Editing a minibinder against a bacterial Fido domain protein

The target is a bacterial Fido domain-containing protein.

Target sequence: MAKRPGETSYKETAFGIIPRSKLIPLEIEGIKRAWDFVLKKSAKNKLPLATSFIKKAHQVGFGWIFPELGGKFRKINVTVSKHTPPKFYFVSQEMDNFTKDLQVRIKHLPKIEDEKFINELISLLAWSHHKFLWIHPFQDYNGRIGRLLINIILLNLNLPPIELKVETTAGRKKYVKALQLADSHNYIKLENIFNSAIDEMANELNSKK

Starting binder sequence: MERLKSEFSNEQIVEIILDALKEASPVFSDFVEEVRDSNLSADEALSEALEELEIGKGYFDIGVTIEDLEEIAEEYK

A model of the two together, with the target as the first chain:
Amino acid sequence: MAKRPGETSYKETAFGIIPRSKLIPLEIEGIKRAWDFVLKKSAKNKLPLATSFIKKAHQVGFGWIFPELGGKFRKINVTVSKHTPPKFYFVSQEMDNFTKDLQVRIKHLPKIEDEKFINELISLLAWSHHKFLWIHPFQDYNGRIGRLLINIILLNLNLPPIELKVETTAGRKKYVKALQLADSHNYIKLENIFNSAIDEMANELNSKK
Amino acid sequence: MERLKSEFSNEQIVEIILDALKEASPVFSDFVEEVRDSNLSADEALSEALEELEIGKGYFDIGVTIEDLEEIAEEYK
């Protein structure tokens, strides 16, 4: 398909070769589909935290746009910011190790009534969000799925979803710097971001009551 | 990127990057407006724009390549 005037690049999709600007609404619908799938599953049963569920969420969200990529781990090696994720042939094992570790850590959380619960939850969210993004298992949409995973974990624990504030330039830089510090096992800034998001969610619930 | 720097001014390269970000995702609309409304020098704006591209590629699912930037750059010749 020939390039149209005023368009910079094109992407091959299930809907043909389209300009990047026309991909935006499809991506918005994609993450909405992934979220709706998660909510529907959560309403019926406790959400699984298995690798296969994360792949299914990715497939539901983006497989209808990119059938060759949705729900499938990358077959290429990549670089993310200043780190090199695992070689593509280790991704499956890295994800299985991650989801097994996640399940163990969730099992060992204190009871919700324990004064330590919130801080241990924040630590778990920071670790898990960072580890998923560090592995970078898919060819695309790792950012969106990584943020969805936060809420998969919260829903598994019967807790309300949260929203990270990444819609401003300052918020994005703060978030990325926090993730880069976590590459060196310093989770303090990322934990502060999750603490703020949890506080905001709690305040919103109280103001609605 | 060296090719773009040899053919275009820093001011032009900033606009090429801002066009690419705006086309890639509405997440970056605030950044594009902030740089365009700023008193930043061309060198400062270029540094900010390059950093924002890295952020977008790493954590916000944008696939802006050097080839995409070169295609946009043709509009500036």

Every structure and outcome here comes from a computational prediction, and none has been confirmed by experiment.

Once asparagine is introduced in place of Val27, in the binder's third helix, the design becomes a tighter binder in the prediction. Valine rests against the target's Arg172 and makes a backbone hydrogen bond to it. Asparagine keeps only the bond, while new backbone bonds link binder Phe31 to target Thr169 and binder Gly63 to target Lys11. The gain may come from the binder settling slightly differently. This design becomes the reference.

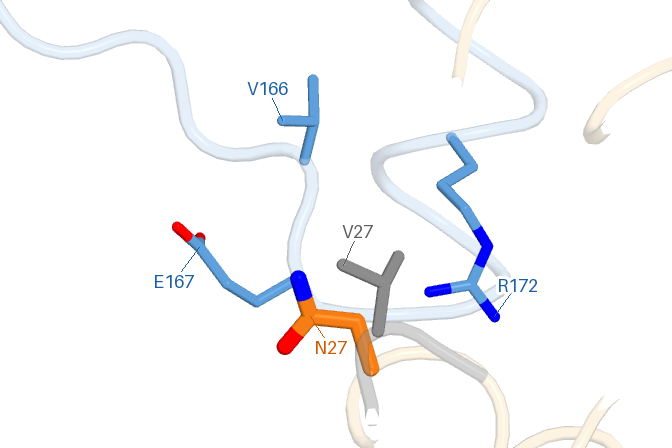
Asparagine (orange) in place of Val27 (gray), with target Val166, Glu167 and Arg172 in blue. Here and below, any dashes link polar atoms that lie close in one sampled model; only those that persist from model to model count as bonds in the text.

With methionine in place of Glu52, in the fourth helix, the modelled complex seems about as tightly bound. A salt bridge to the target's Arg172 gives way to packing against its Lys173, apparently an even trade. The reference stays.

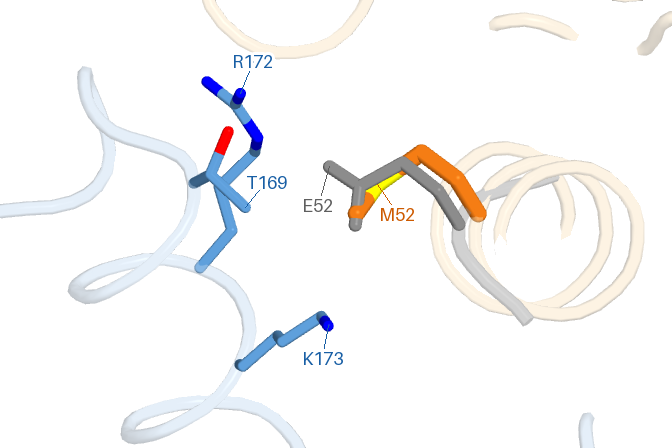
Methionine in place of Glu52, with target Thr169, Arg172 and Lys173.

Round three logs tryptophan in place of Ile55, serine in place of Gly58 and asparagine in place of Glu75. Predicted affinity improves. Isoleucine lies against the target's Val176, while the broad tryptophan ring also covers Lys173 and Lys177, whose long carbon stems suit an aromatic face. Where glycine hardly reached the target, serine meets its Val80 and hydrogen bonds to its Ser81 backbone. Asn75 only grazes the surface. Fuller coverage by the fourth helix is a plausible cause, though no edit is isolated. All three carry forward.

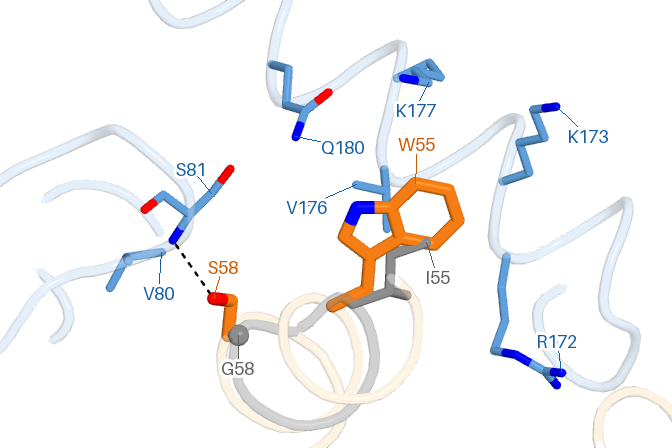
Tryptophan in place of Ile55 and serine in place of Gly58, with target Val80, Ser81, Lys173, Val176 and Lys177.

Let's talk about proline in place of Asn27, tyrosine in place of Phe28, aspartate in place of Trp55 and glutamine in place of Ile72. Together they leave predicted binding about the same. Proline loses the backbone bond to the target's Arg172, tyrosine leans on that arginine as phenylalanine did, and aspartate retains only Val176 from tryptophan's patch. Binder Asp30 also lets go of target Thr168 and Thr169. However, glutamine hydrogen bonds to target Thr8, and binder Glu48 and Glu52 pair with target Lys173, which may offset the losses. The reference holds.

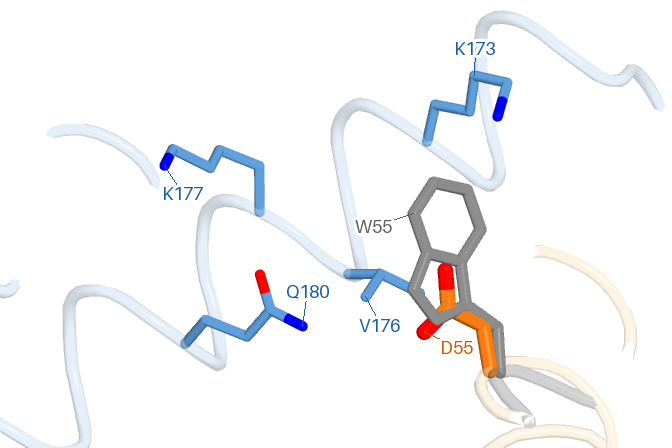
Aspartate in place of Trp55, with target Lys173, Val176, Lys177 and Gln180.

The outcome of histidine in place of Tyr59, isoleucine in place of Phe60 and asparagine in place of Asp68 is a large loss of predicted binding. The variant has no reliable placement, so only the old contacts offer clues. Tyr59 ends the fourth helix against the target's Val80, Ser81, Val176 and Leu179. Phe60, in the following loop, nestles among target Arg147, Val166, Arg172, Tyr175 and Val176, and Asp68 pairs with target Arg20. Shrinking both aromatics while removing a charge probably costs too much, and the edits are dropped.

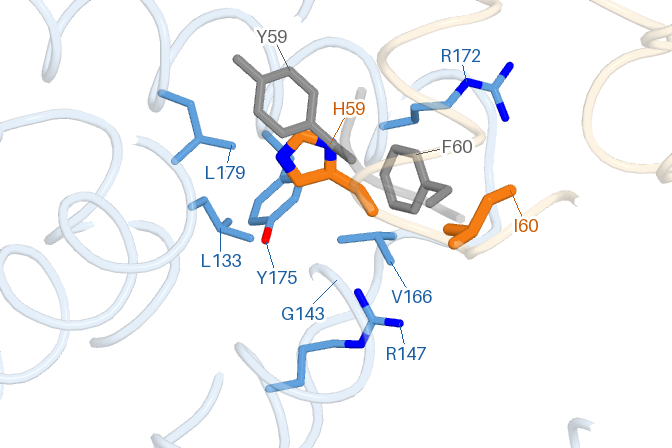
Histidine in place of Tyr59 and isoleucine in place of Phe60, with target Arg147, Val166, Arg172, Tyr175 and Leu179.

Once the binder takes methionine in place of Glu52, isoleucine in place of Lys57, alanine in place of Glu71 and histidine in place of Ile72, it is predicted to bind more tightly. Methionine again lies on the target's Lys173, and position 57 makes no lasting contact either way. In the fifth helix, both edited positions release target Ser9, with histidine staying on Thr8. Binder Glu23 now bonds to the target's Ser9 backbone and, along with Ala24, presses against its Arg20. Since methionine alone changed little, the other edits may help by letting the second helix fit more closely. This is the new reference.

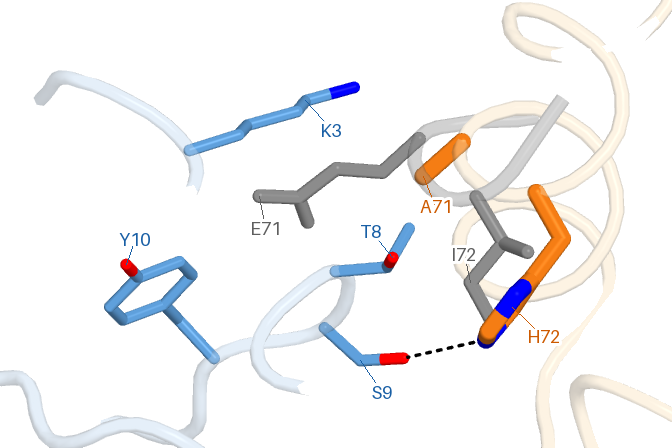
Alanine in place of Glu71 and histidine in place of Ile72, with target Thr8, Ser9 and Tyr10.

With leucine in place of Glu23, tyrosine in place of Ala24, asparagine in place of Asp30 and glutamate in place of Thr65, the predicted complex seems more loosely bound. Leucine cannot reproduce glutamate's hydrogen bonds to the target's Thr8 and Ser9, although tyrosine takes over some of that role. Asparagine gives up the bonds to target Thr169 and reduces the Arg172 salt bridge to a hydrogen bond. Glu65 gains a salt bridge to target Lys11, but the lost acids seem to matter more. The reference is unchanged.

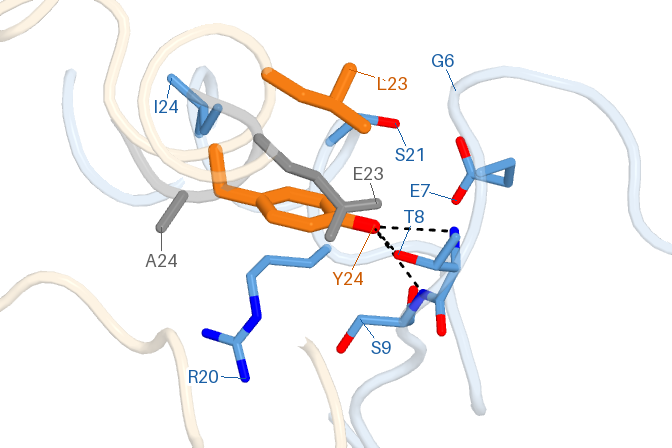
Leucine in place of Glu23 and tyrosine in place of Ala24, with target Thr8, Ser9, Arg20 and Ile24.

Round eight logs leucine in place of Glu23, asparagine in place of Ser25, arginine in place of Glu54 and tyrosine in place of Asp68. Predicted affinity worsens sharply, and the binder finds no convincing position. Ser25 only brushed the target's Ile24, and Glu54 rested on its Ser81. The likelier costs are Glu23's hydrogen bonds and Asp68's salt bridges, which in the reference reach both Lys11 and Arg20 of the target. Nothing is kept.

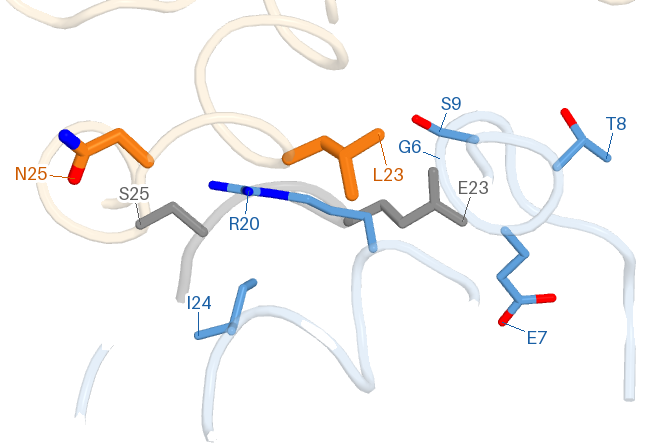
Leucine in place of Glu23 and asparagine in place of Ser25, with target Thr8, Ser9, Arg20 and Ile24.

Now consider isoleucine in place of Glu54, asparagine in place of Ser58, valine in place of Phe60 and asparagine in place of His72. They badly hurt predicted binding, leaving the arrangement of the complex uncertain. The edits disturb contacts with the target's Val80, Ser81 and Thr8, and again put a smaller, branched side chain in Phe60's pocket. An underfilled pocket is a reasonable suspect, though it is not tested alone. The reference stands.

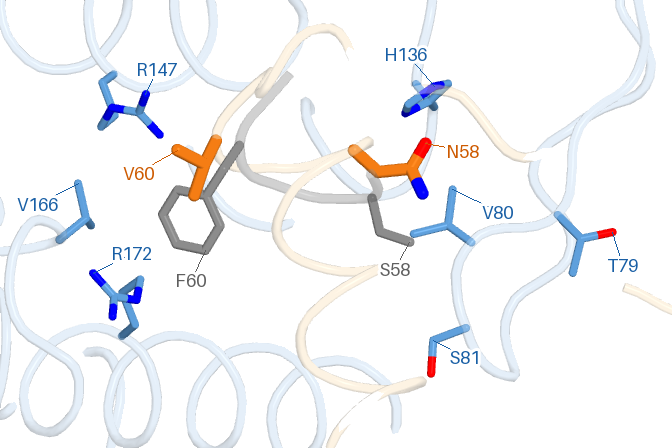
Valine in place of Phe60 and asparagine in place of Ser58, with target Val80, Ser81, Arg147, Val166 and Arg172.

The outcome of lysine in place of Asp61 is a large predicted loss of binding, with no dependable model of the complex. This loop aspartate hydrogen bonds to the backbone of the target's Asn142, Gly143 and Arg144, and pairs with the Arg144 side chain. Backbone amides at the start of a helix form a natural cradle for a negative charge, even with target Asp140 nearby. A long, positive lysine presumably suits neither the cradle nor the arginine. Aspartate stays.

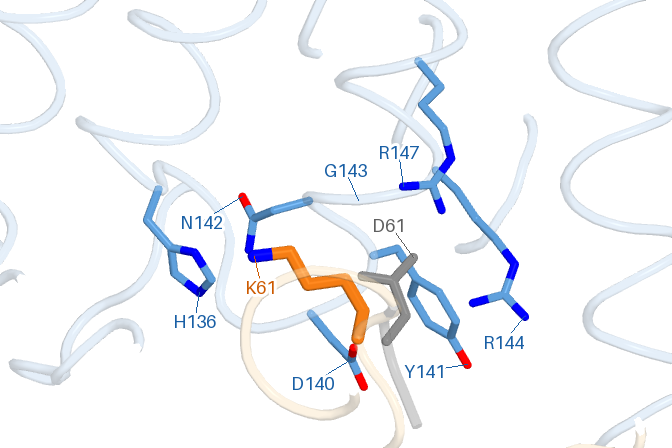
Lysine in place of Asp61, laid onto the reference's pose, with target Asp140, Asn142, Gly143 and Arg144.

Once the design has glutamate in place of Asp30, asparagine in place of Asp68, proline in place of Ala71 and tyrosine in place of Glu74, its predicted binding becomes much weaker. Glutamate keeps the charge but loses the target's Arg172 and the Thr169 side chain, suggesting that length matters here. Asparagine bonds to target Ser9 but forfeits the salt bridges to Lys11 and Arg20. Proline touches target Thr8 and may strain the binder's fifth helix, while position 74 stays clear of the interface. The set is discarded.

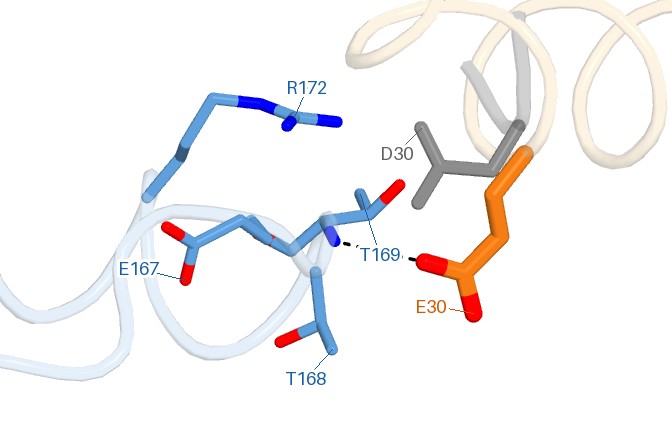
Glutamate in place of Asp30, with target Glu167, Thr168, Thr169 and Arg172.

With serine in place of Glu23, glutamate in place of Asp30, asparagine in place of Glu48 and arginine in place of Ala71, the modelled complex seems far more loosely bound. No trustworthy placement emerges. The replaced acids held the target's Thr8 and Ser9, its Thr169 and Arg172, and its Lys173, respectively. Arginine also adds positive charge facing an already basic target. Any of these could contribute, and the reference remains.

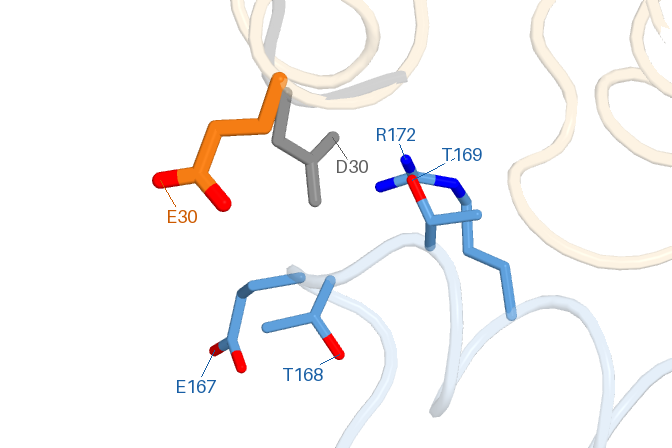
Glutamate in place of Asp30, laid onto the reference's pose, with target Thr168, Thr169 and Arg172.

Round thirteen logs leucine in place of Phe28, in the third helix. Predicted affinity is about maintained. Leucine rests on the target's Arg172 just as phenylalanine does, so this contact seems not to require a ring. The reference keeps phenylalanine.

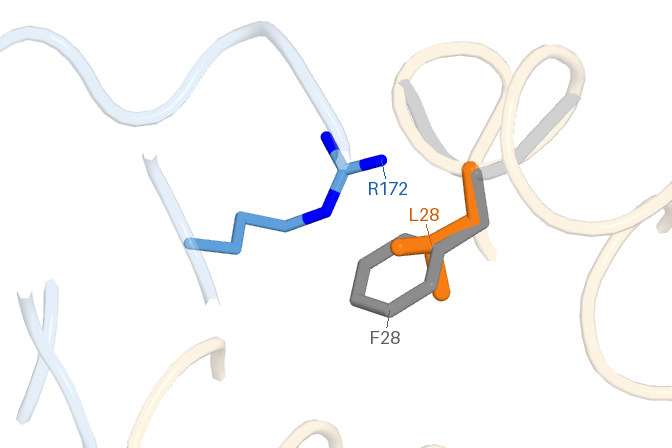
Leucine in place of Phe28, with target Arg172.

Let's talk about leucine in place of Tyr59. It hurts predicted binding. Leucine preserves the backbone bond to the target's Arg147 and the contact with Leu179, but trades Val80, Ser81 and Val176 for Leu133 and Tyr175. Being hydrophobic is apparently not enough, and tyrosine's longer reach may be what spans this site. Tyrosine stays.

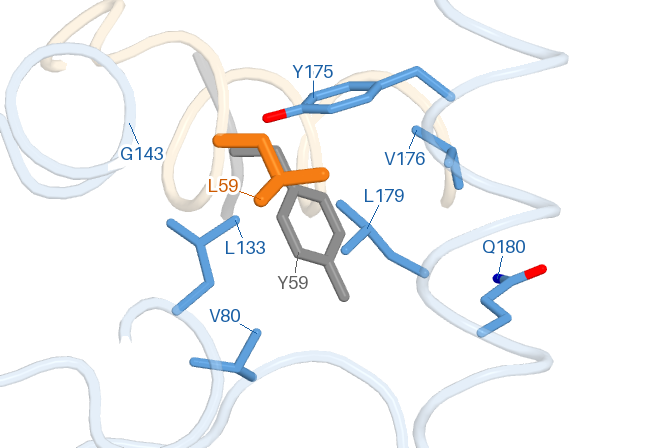
Leucine in place of Tyr59, with target Val80, Leu133, Tyr175, Val176 and Leu179.

The outcome of aspartate in place of Glu23, tyrosine in place of Glu54, serine in place of Asp68 and valine in place of Ala71 is a large drop in predicted binding. The shorter aspartate holds the target's Thr8 but no longer reaches Ser9 or Arg20, and serine loses the salt bridges to target Lys11 and Arg20. Tyrosine simply inherits the contact with target Ser81, and valine sits against target Thr8. A weakened grip around the target's Arg20 is the likeliest explanation, and these edits are left behind.

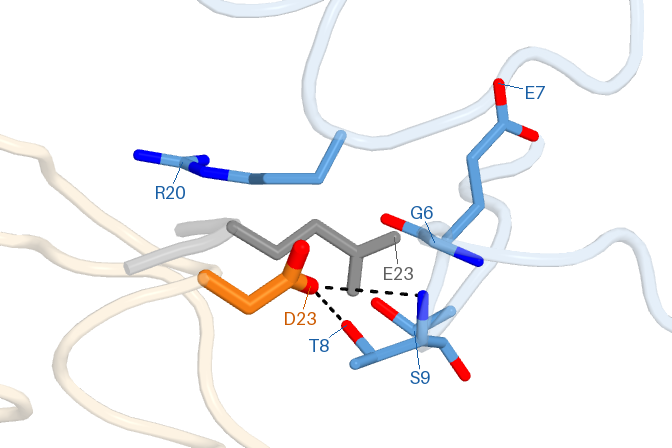
Aspartate in place of Glu23, with target Thr8, Ser9 and Arg20.

The best design overall comes from round six and is predicted to bind far better than the start, with a confidently modelled interface. It carries Asn27, Met52, Trp55, Ile57, Ser58, Ala71, His72 and Asn75.

Final binder sequence: MERLKSEFSNEQIVEIILDALKEASPNFSDFVEEVRDSNLSADEALSEALEMLEWGISYFDIGVTIEDLEAHAENYK

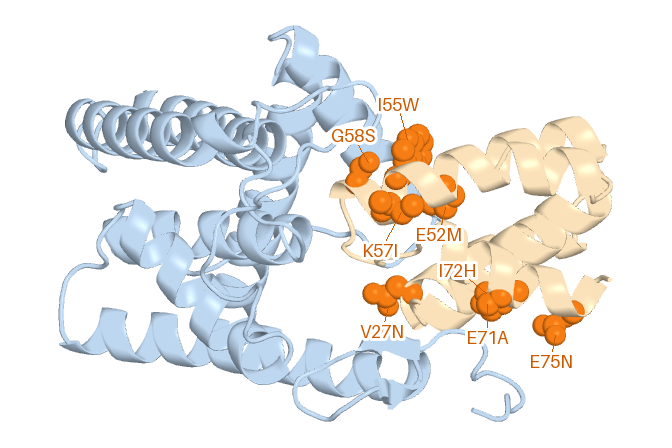
The final complex, with the target in pale blue, the binder in pale orange and side chains that differ from the start as orange spheres.

For this target, the predictions favor an aromatic center supported by precisely placed acids. Single edits make the clearest case for aspartate at binder position 61, against the target's Asn142 to Arg144, for tyrosine at 59, spanning target Val80 to Leu179, and for asparagine over valine at 27. Grouped edits suggest keeping Phe60 in its pocket, Glu23 on target Thr8 and Ser9, Asp30 on target Thr169 and Arg172, and Asp68 on target Lys11 and Arg20.

Binder Trp55 and Ser58 belong to a favored combination, though tryptophan can be lost alongside other edits at little predicted cost. Position 28 accepts leucine or phenylalanine, and 52 accepts glutamate or methionine. The predictions argue against a positive charge at 61, smaller side chains at 59 and 60, neutralizing the acids at 23, 30 and 68, and assuming that aspartate and glutamate are interchangeable.